The target is a DUF3349 domain-containing protein from Planctomycetota, and the sequence used here may be just one domain of it. Its binding site is a mostly helical surface edged by loops, with many acidic side chains and a few nonpolar ones.

Target sequence: MADDKTPEGNEVPDGAAGFPLIPPELGVHPLLLAVLHAYVFLDGSEPNIVNPAAADEAMEYLITYLQRLGGAELRRVKEDLATLAAFGKDEGWPKHAVRFLQDFLNANEIGRTP

The starting design is a helical minibinder of 91 residues: SERERRRNRFFAGRIIRAAIRNGEDLEDKVEEKMEEYLVLYADEVKKLAERIAREKGVPYDSLELYKLLFKEAFKLFKEYLKATGEDEILN

The two are predicted to dock like this:
Amino acid sequence: MADDKTPEGNEVPDGAAGFPLIPPELGVHPLLLAVLHAYVFLDGSEPNIVNPAAADEAMEYLITYLQRLGGAELRRVKEDLATLAAFGKDEGWPKHAVRFLQDFLNANEIGRTP
Amino acid sequence: SERERRRNRFFAGRIIRAAIRNGEDLEDKVEEKMEEYLVLYADEVKKLAERIAREKGVPYDSLELYKLLFKEAFKLFKEYLKATGEDEILN
């Protein structure tokens, strides 16, 4: 078993989504990075990796808690997302990845006036 | 409802991402407009998904379903763009 190499090019199944590792020098809040990593895995992974109904439920809980953000915490998250979007732009990330970061709060109605 | 709108957006995103992973080359402006279309007509697209699952014998929520759904939904999207006068984005 261990001696027989598969000709495929990676050990992780194709279709698993991942948010890139971000340099600590950016000063982006580590909890935001953790949440974004989880969200991207849930939302972006193919159905054979993450069941869509299960992903929807998990994302609803993540969004529900994020909707509690306000005041200084929300301002920090907005700043950090802008920092990440600018970083991704400079790194040449696909435009849809930069757009995801720019739109994340509005698309999920986080920080909108009740 | 807000929950329903979010779920429709998740559904639309899965269709688009399945197409991208399947090698479709969508310009950013087309991708954005198609996502909007898929959200706006989510009920019709879900009915289309159910029909495809039955006719092709593929499981609902499978990768193969999303790939087939994109191809069929894109045809409807093009007709929508022609009907609204916005088809110039297709080049």

The binder's first helix lies along the target's D43, D56, E57, E60 and E109, and its third helix meets the loop carrying target E46 and P47. All structures and effects on binding described here come from prediction, so they are presumably reasonable guesses rather than measurements. Each round makes substitutions in the binder's parent sequence, meaning the best design so far, and is judged against it.

Round 1 changes F to R at position 10, in the first helix, where the phenylalanine rests against target D56, M59 and I63. Predicted affinity rises, and this variant becomes the parent sequence. The arginine forms salt bridges with target D56 and E60 while still touching M59. Nearby contacts shift too: binder R6 gains a salt bridge to target E109, and binder R7 loses its bridge to E60. Arginine probably suits this spot because its tip pairs with acids while its stem covers nonpolar surface.

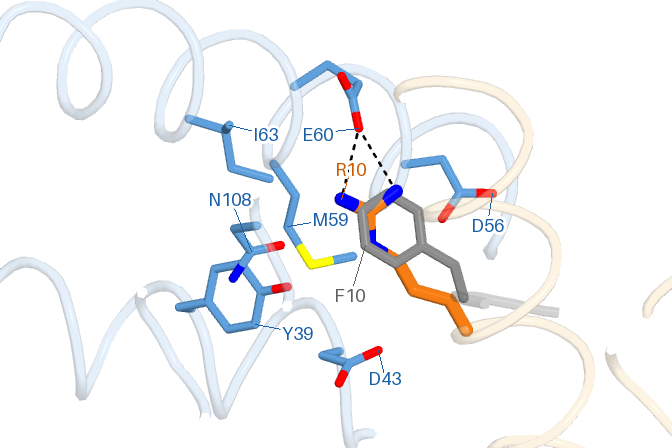
F to R at position 10 near target D56, M59, E60 and I63, with the old side chain gray, the new one orange and target residues blue. Here and below, any dashes link polar atoms that lie close in one sampled model; the description keeps to bonds found in a majority of the models.

Round 2 combines E to D at position 2 with Y to L at position 66. The glutamate lies against the like-charged target E109, and the tyrosine, in the third helix, against target P47. The modelled interface is about as good as before, so the parent sequence stays. Both replacements keep the same partners, suggesting that the charge repulsion persists and that P47 does not require an aromatic neighbor.

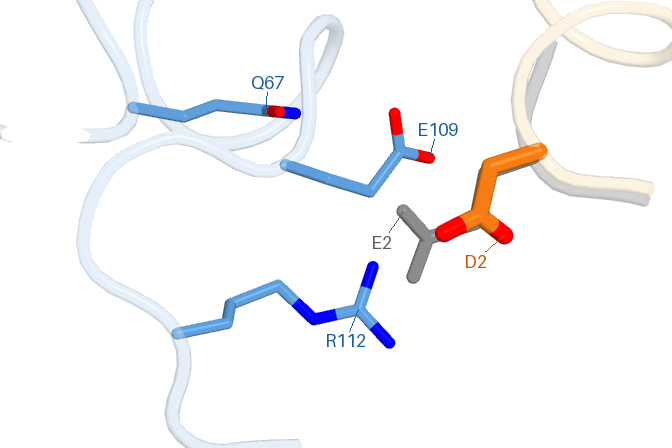
E to D at position 2, with target Q67, E109 and R112.

In round 3 the substitution is R to K at position 3, whose arginine leans on target E60. Predicted affinity holds steady, and the change is not kept. Lysine makes the same contact, so either long, positive side chain seems to serve.

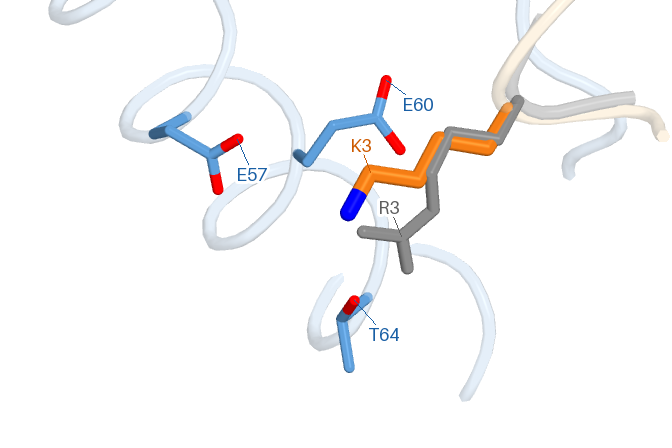
R to K at position 3, beside target E57, E60 and T64.

Round 4 tries D to E at position 28, a second-helix residue that forms a salt bridge with target K95. This is expected neither to help nor to hurt, and the aspartate stays. The longer glutamate only grazes target K95 and R99, which suggests that the original bridge contributes little.

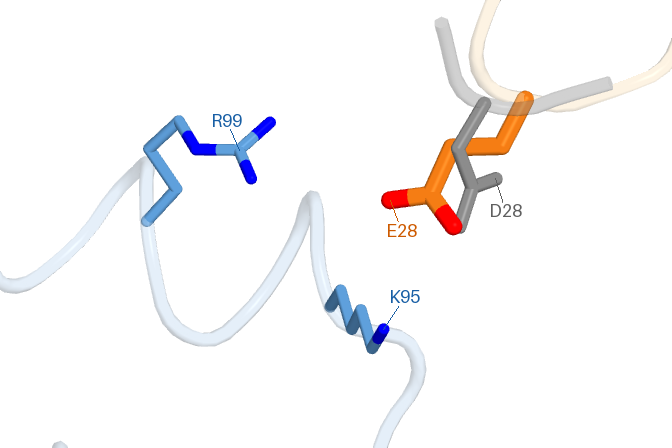
D to E at position 28, with target K95 and R99.

Round 5 pairs R to K at position 21 with L to M at position 63. The arginine, in the first helix, forms a salt bridge with target E46, and the leucine, in the third, touches target P47. The modelled interface improves, and both substitutions enter the parent sequence. Lysine preserves the bridge, while methionine contacts E46 as well as P47. A flexible methionine may fit this loop more closely, but neither substitution is tested alone, so the credit belongs to the pair.

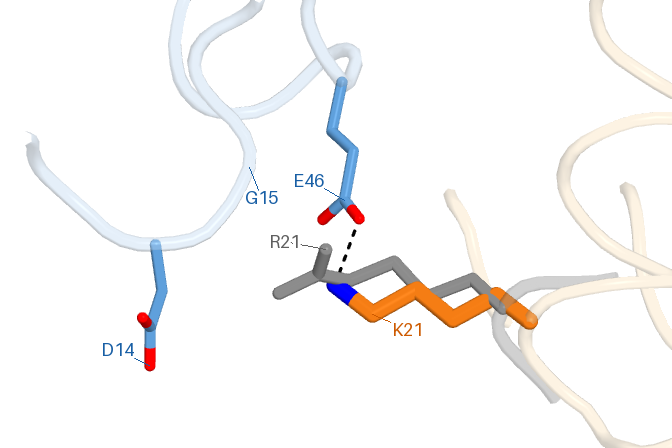
R to K at position 21, near target D14, G15 and E46.

Round 6 makes R to Q at both positions 6 and 10. Binder R6 bridges target E60 and E109 and lies against I63 and N108, while binder R10 bridges target D56 and E60. Predicted affinity falls sharply, and the pair is rejected. The model cannot place this binder with confidence, so there are no new contacts to read. Glutamine is polar but uncharged, and the likely cost is the loss of charge pairing around target E60.

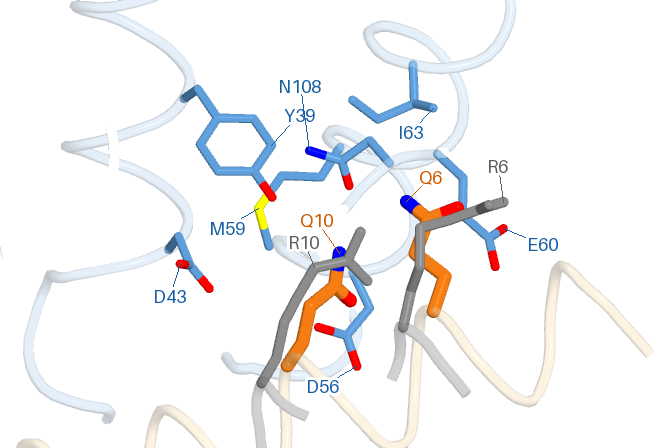
R to Q at positions 6 and 10, with target D56, M59, E60, I63 and N108.

Round 7 brings E to S at position 2 and Y to F at position 37. In the current parent sequence, the glutamate sits by target E109 and forms a salt bridge with R112; the second-helix tyrosine has no stable target contact. Predicted affinity is essentially unchanged, and neither substitution is retained. Serine hardly reaches E109, and phenylalanine also makes no lasting contact. Losing a repulsion and an attraction together may roughly cancel.

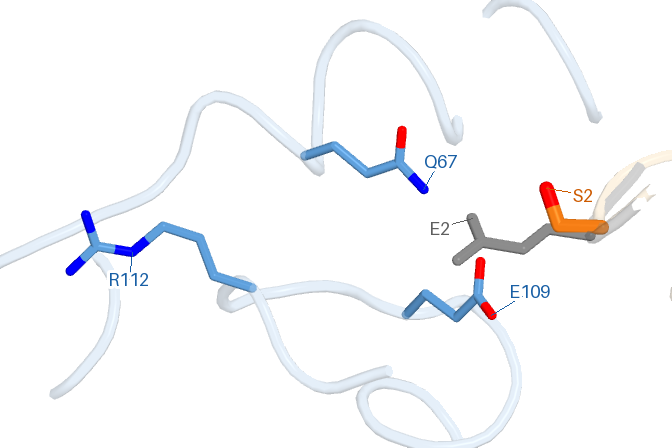
E to S at position 2, with target Q67, E109 and R112.

Round 8 changes E to S at position 88, a fourth-helix residue with no consistent target partner. The modelled interface neither improves nor deteriorates, leaving the parent sequence in place. Serine finds no partner either, as fits a position outside the interface.

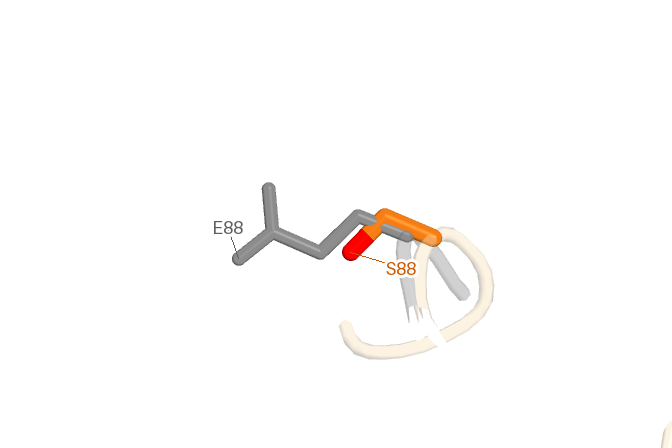
E to S at position 88, with no target residue close enough to draw.

Round 9 tests R to K at position 6 with R to H at position 10, replacing the arginines that between them bridge target D56, E60 and E109. The combination is expected to hurt badly and is dropped. Lysine only brushes target I63, Q67, N108 and E109. Histidine touches target D56 and M59 and hydrogen-bonds to D43, but neither new residue forms a salt bridge. Histidine is shorter and mostly neutral, and lysine lacks arginine's broad hydrogen-bonding tip; either difference could be responsible.

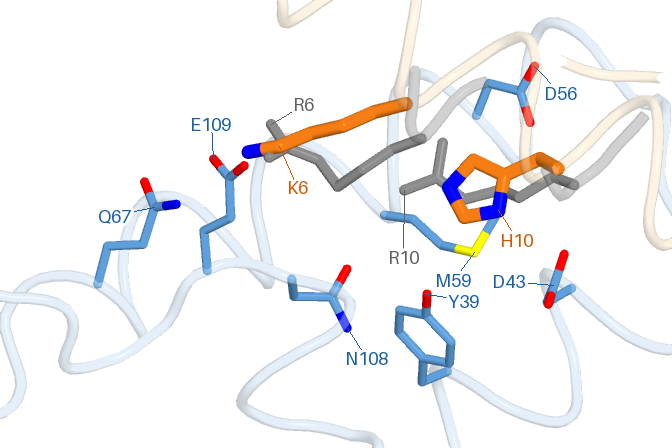
R to K at position 6 and R to H at position 10, among target D43, D56, M59, N108 and E109.

Round 10 introduces R to Y at position 10 and R to L at position 17. The former arginine pairs with target D56 and E60, and the latter hydrogen-bonds to the backbone of target D43. The modelled interface deteriorates greatly, so both arginines stay. No reliable binding geometry emerges. Tyrosine cannot form the salt bridges and leucine's side chain cannot donate a hydrogen bond, so both may contribute.

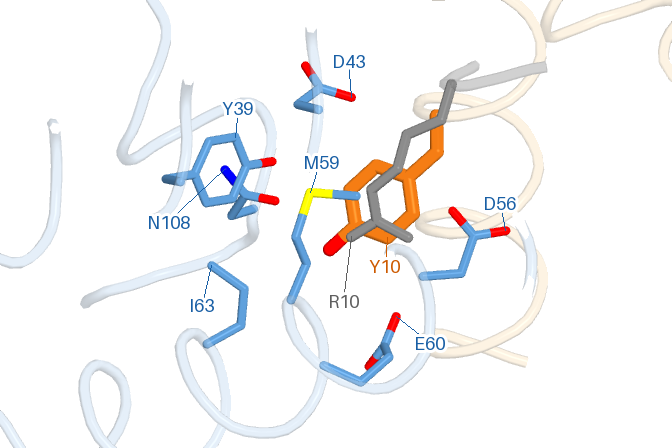
R to Y at position 10, near target D43, D56, M59 and E60.

Round 11 substitutes P to D at position 59, in a binder loop, where the proline has no lasting target contact. Predicted affinity barely moves, and the proline remains. Aspartate does not engage the target either, which probably explains why the added charge is tolerated.

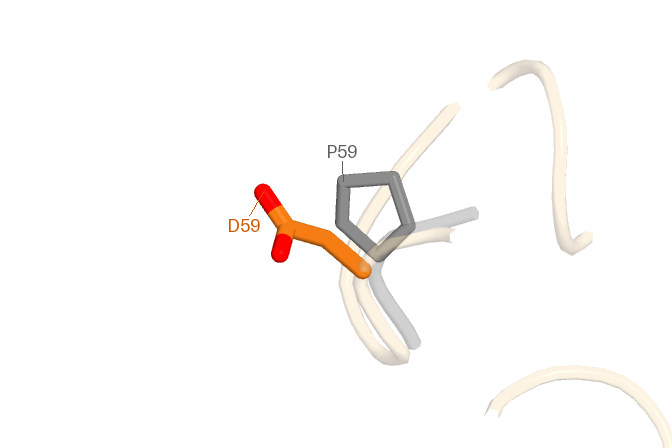
P to D at position 59, with no target residue near enough to show.

Round 12 makes R to Q at position 14, where the first-helix arginine lies against target P52 and forms a salt bridge with D56. Predicted affinity falls, and the substitution is discarded. Glutamine instead hydrogen-bonds to the backbone of target S45. As a lone substitution, this is direct evidence that the model prefers arginine here, probably because it reaches both P52 and D56.

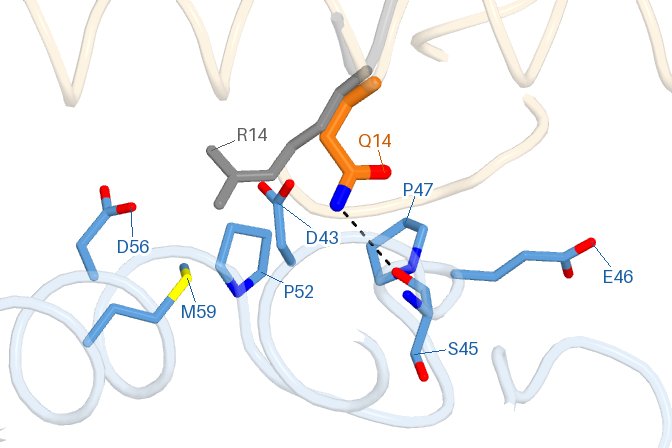
R to Q at position 14, with target S45, P52 and D56.

Round 13 combines R to E at position 6 with R to P at position 7. Binder R6 bridges target E60 and E109, while binder R7 touches target D56 and bridges E57. A steep drop in predicted affinity follows, and the parent sequence stands. The binder's placement is too uncertain to interpret. Glutamate plausibly repels the target's acids, while proline removes a positive charge and may distort the helix.

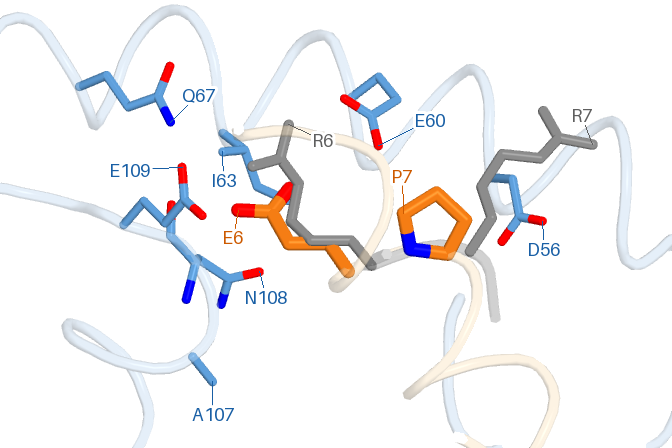
R to E at position 6 and R to P at position 7, with target D56, E60, I63 and E109.

Round 14 applies R to E at position 14 and M to K at position 63. The arginine contacts target P52 and D56, and the methionine rests on target E46 and P47. Together these are expected to hurt severely, and neither is kept. Again the model yields no trustworthy arrangement. An acid facing target D56 is a likely problem, though the lysine's share cannot be separated.

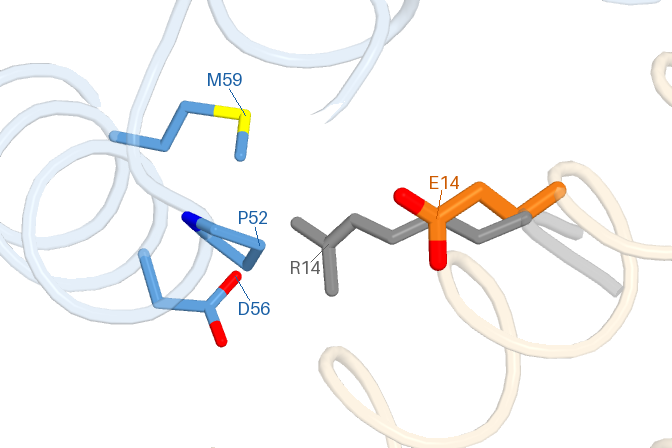
R to E at position 14, beside target P52, D56 and M59.

Round 15 changes M to P at position 63, the binder residue covering target E46 and P47. The modelled interface deteriorates, so methionine stays. Proline touches target P47 and N48 but no longer E46. Its short ring probably cannot match methionine's reach, and it may also alter the local backbone.

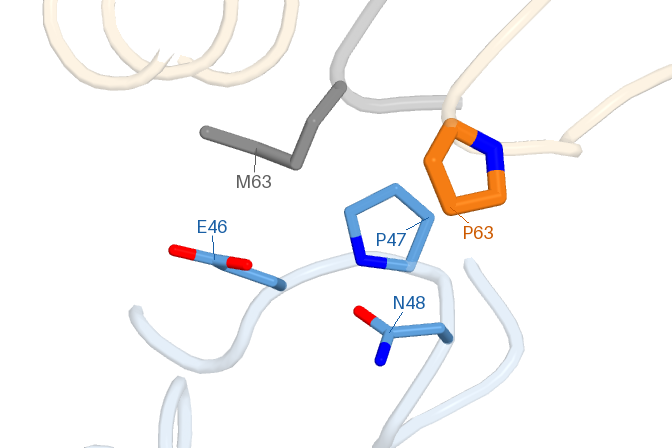
M to P at position 63, with target E46, P47 and N48.

Round 16 joins R to Q at position 6 with R to K at position 14. The former arginine bridges target E60 and E109, and the latter bridges D56 and touches P52. Predicted affinity falls a long way, and the pair is set aside. Glutamine still lies against target I63 and N108, hydrogen-bonding to the N108 backbone, but makes no salt bridge. Lysine pairs with target D43 instead of D56. The lost arginine bridges are the likely cause, although the two effects cannot be separated.

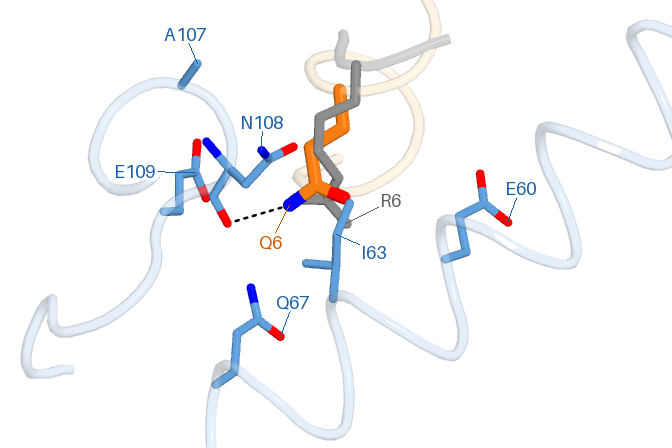
R to Q at position 6, with target E60, I63, N108 and E109.

The best design overall comes from round 5 and carries F to R at position 10, R to K at position 21 and L to M at position 63. Its interface is modelled with confidence, and its predicted affinity is far above that of the starting design.

Final sequence: SERERRRNRRFAGRIIRAAIKNGEDLEDKVEEKMEEYLVLYADEVKKLAERIAREKGVPYDSMELYKLLFKEAFKLFKEYLKATGEDEILN

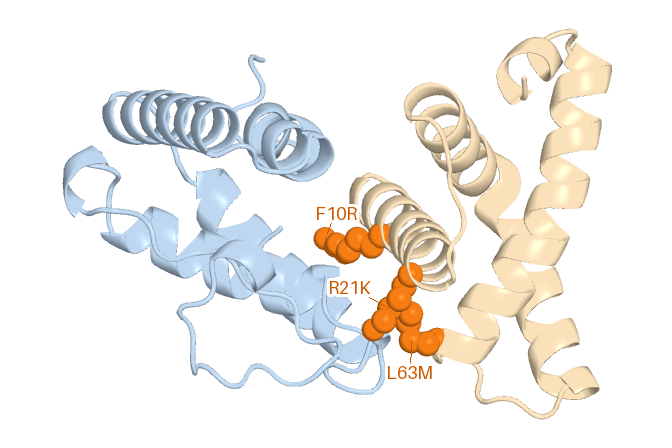
The final complex, with the target pale blue, the binder pale orange and the side chains that differ from the start as orange spheres.

For this target, the predictions favor a helix that presents arginines to the acidic surface. Binder R10 pairs with target D56 and E60, and binder R14 with D56 while covering P52; both are supported by single substitutions. Binder R6, bridging target E60 and E109, also appears important, though it is only ever changed alongside another residue. The same caveat applies to binder R7 and R17. At the target's E46 and P47 loop, the favored combination is lysine at binder position 21 and a flexible, nonpolar methionine at 63. Binder positions 2, 3, 28, 37, 59, 66 and 88 tolerate the substitutions tried. The predictions argue against neutral or acidic replacements for the central arginines, against assuming that lysine can stand in for them, and against proline in the contacting helices.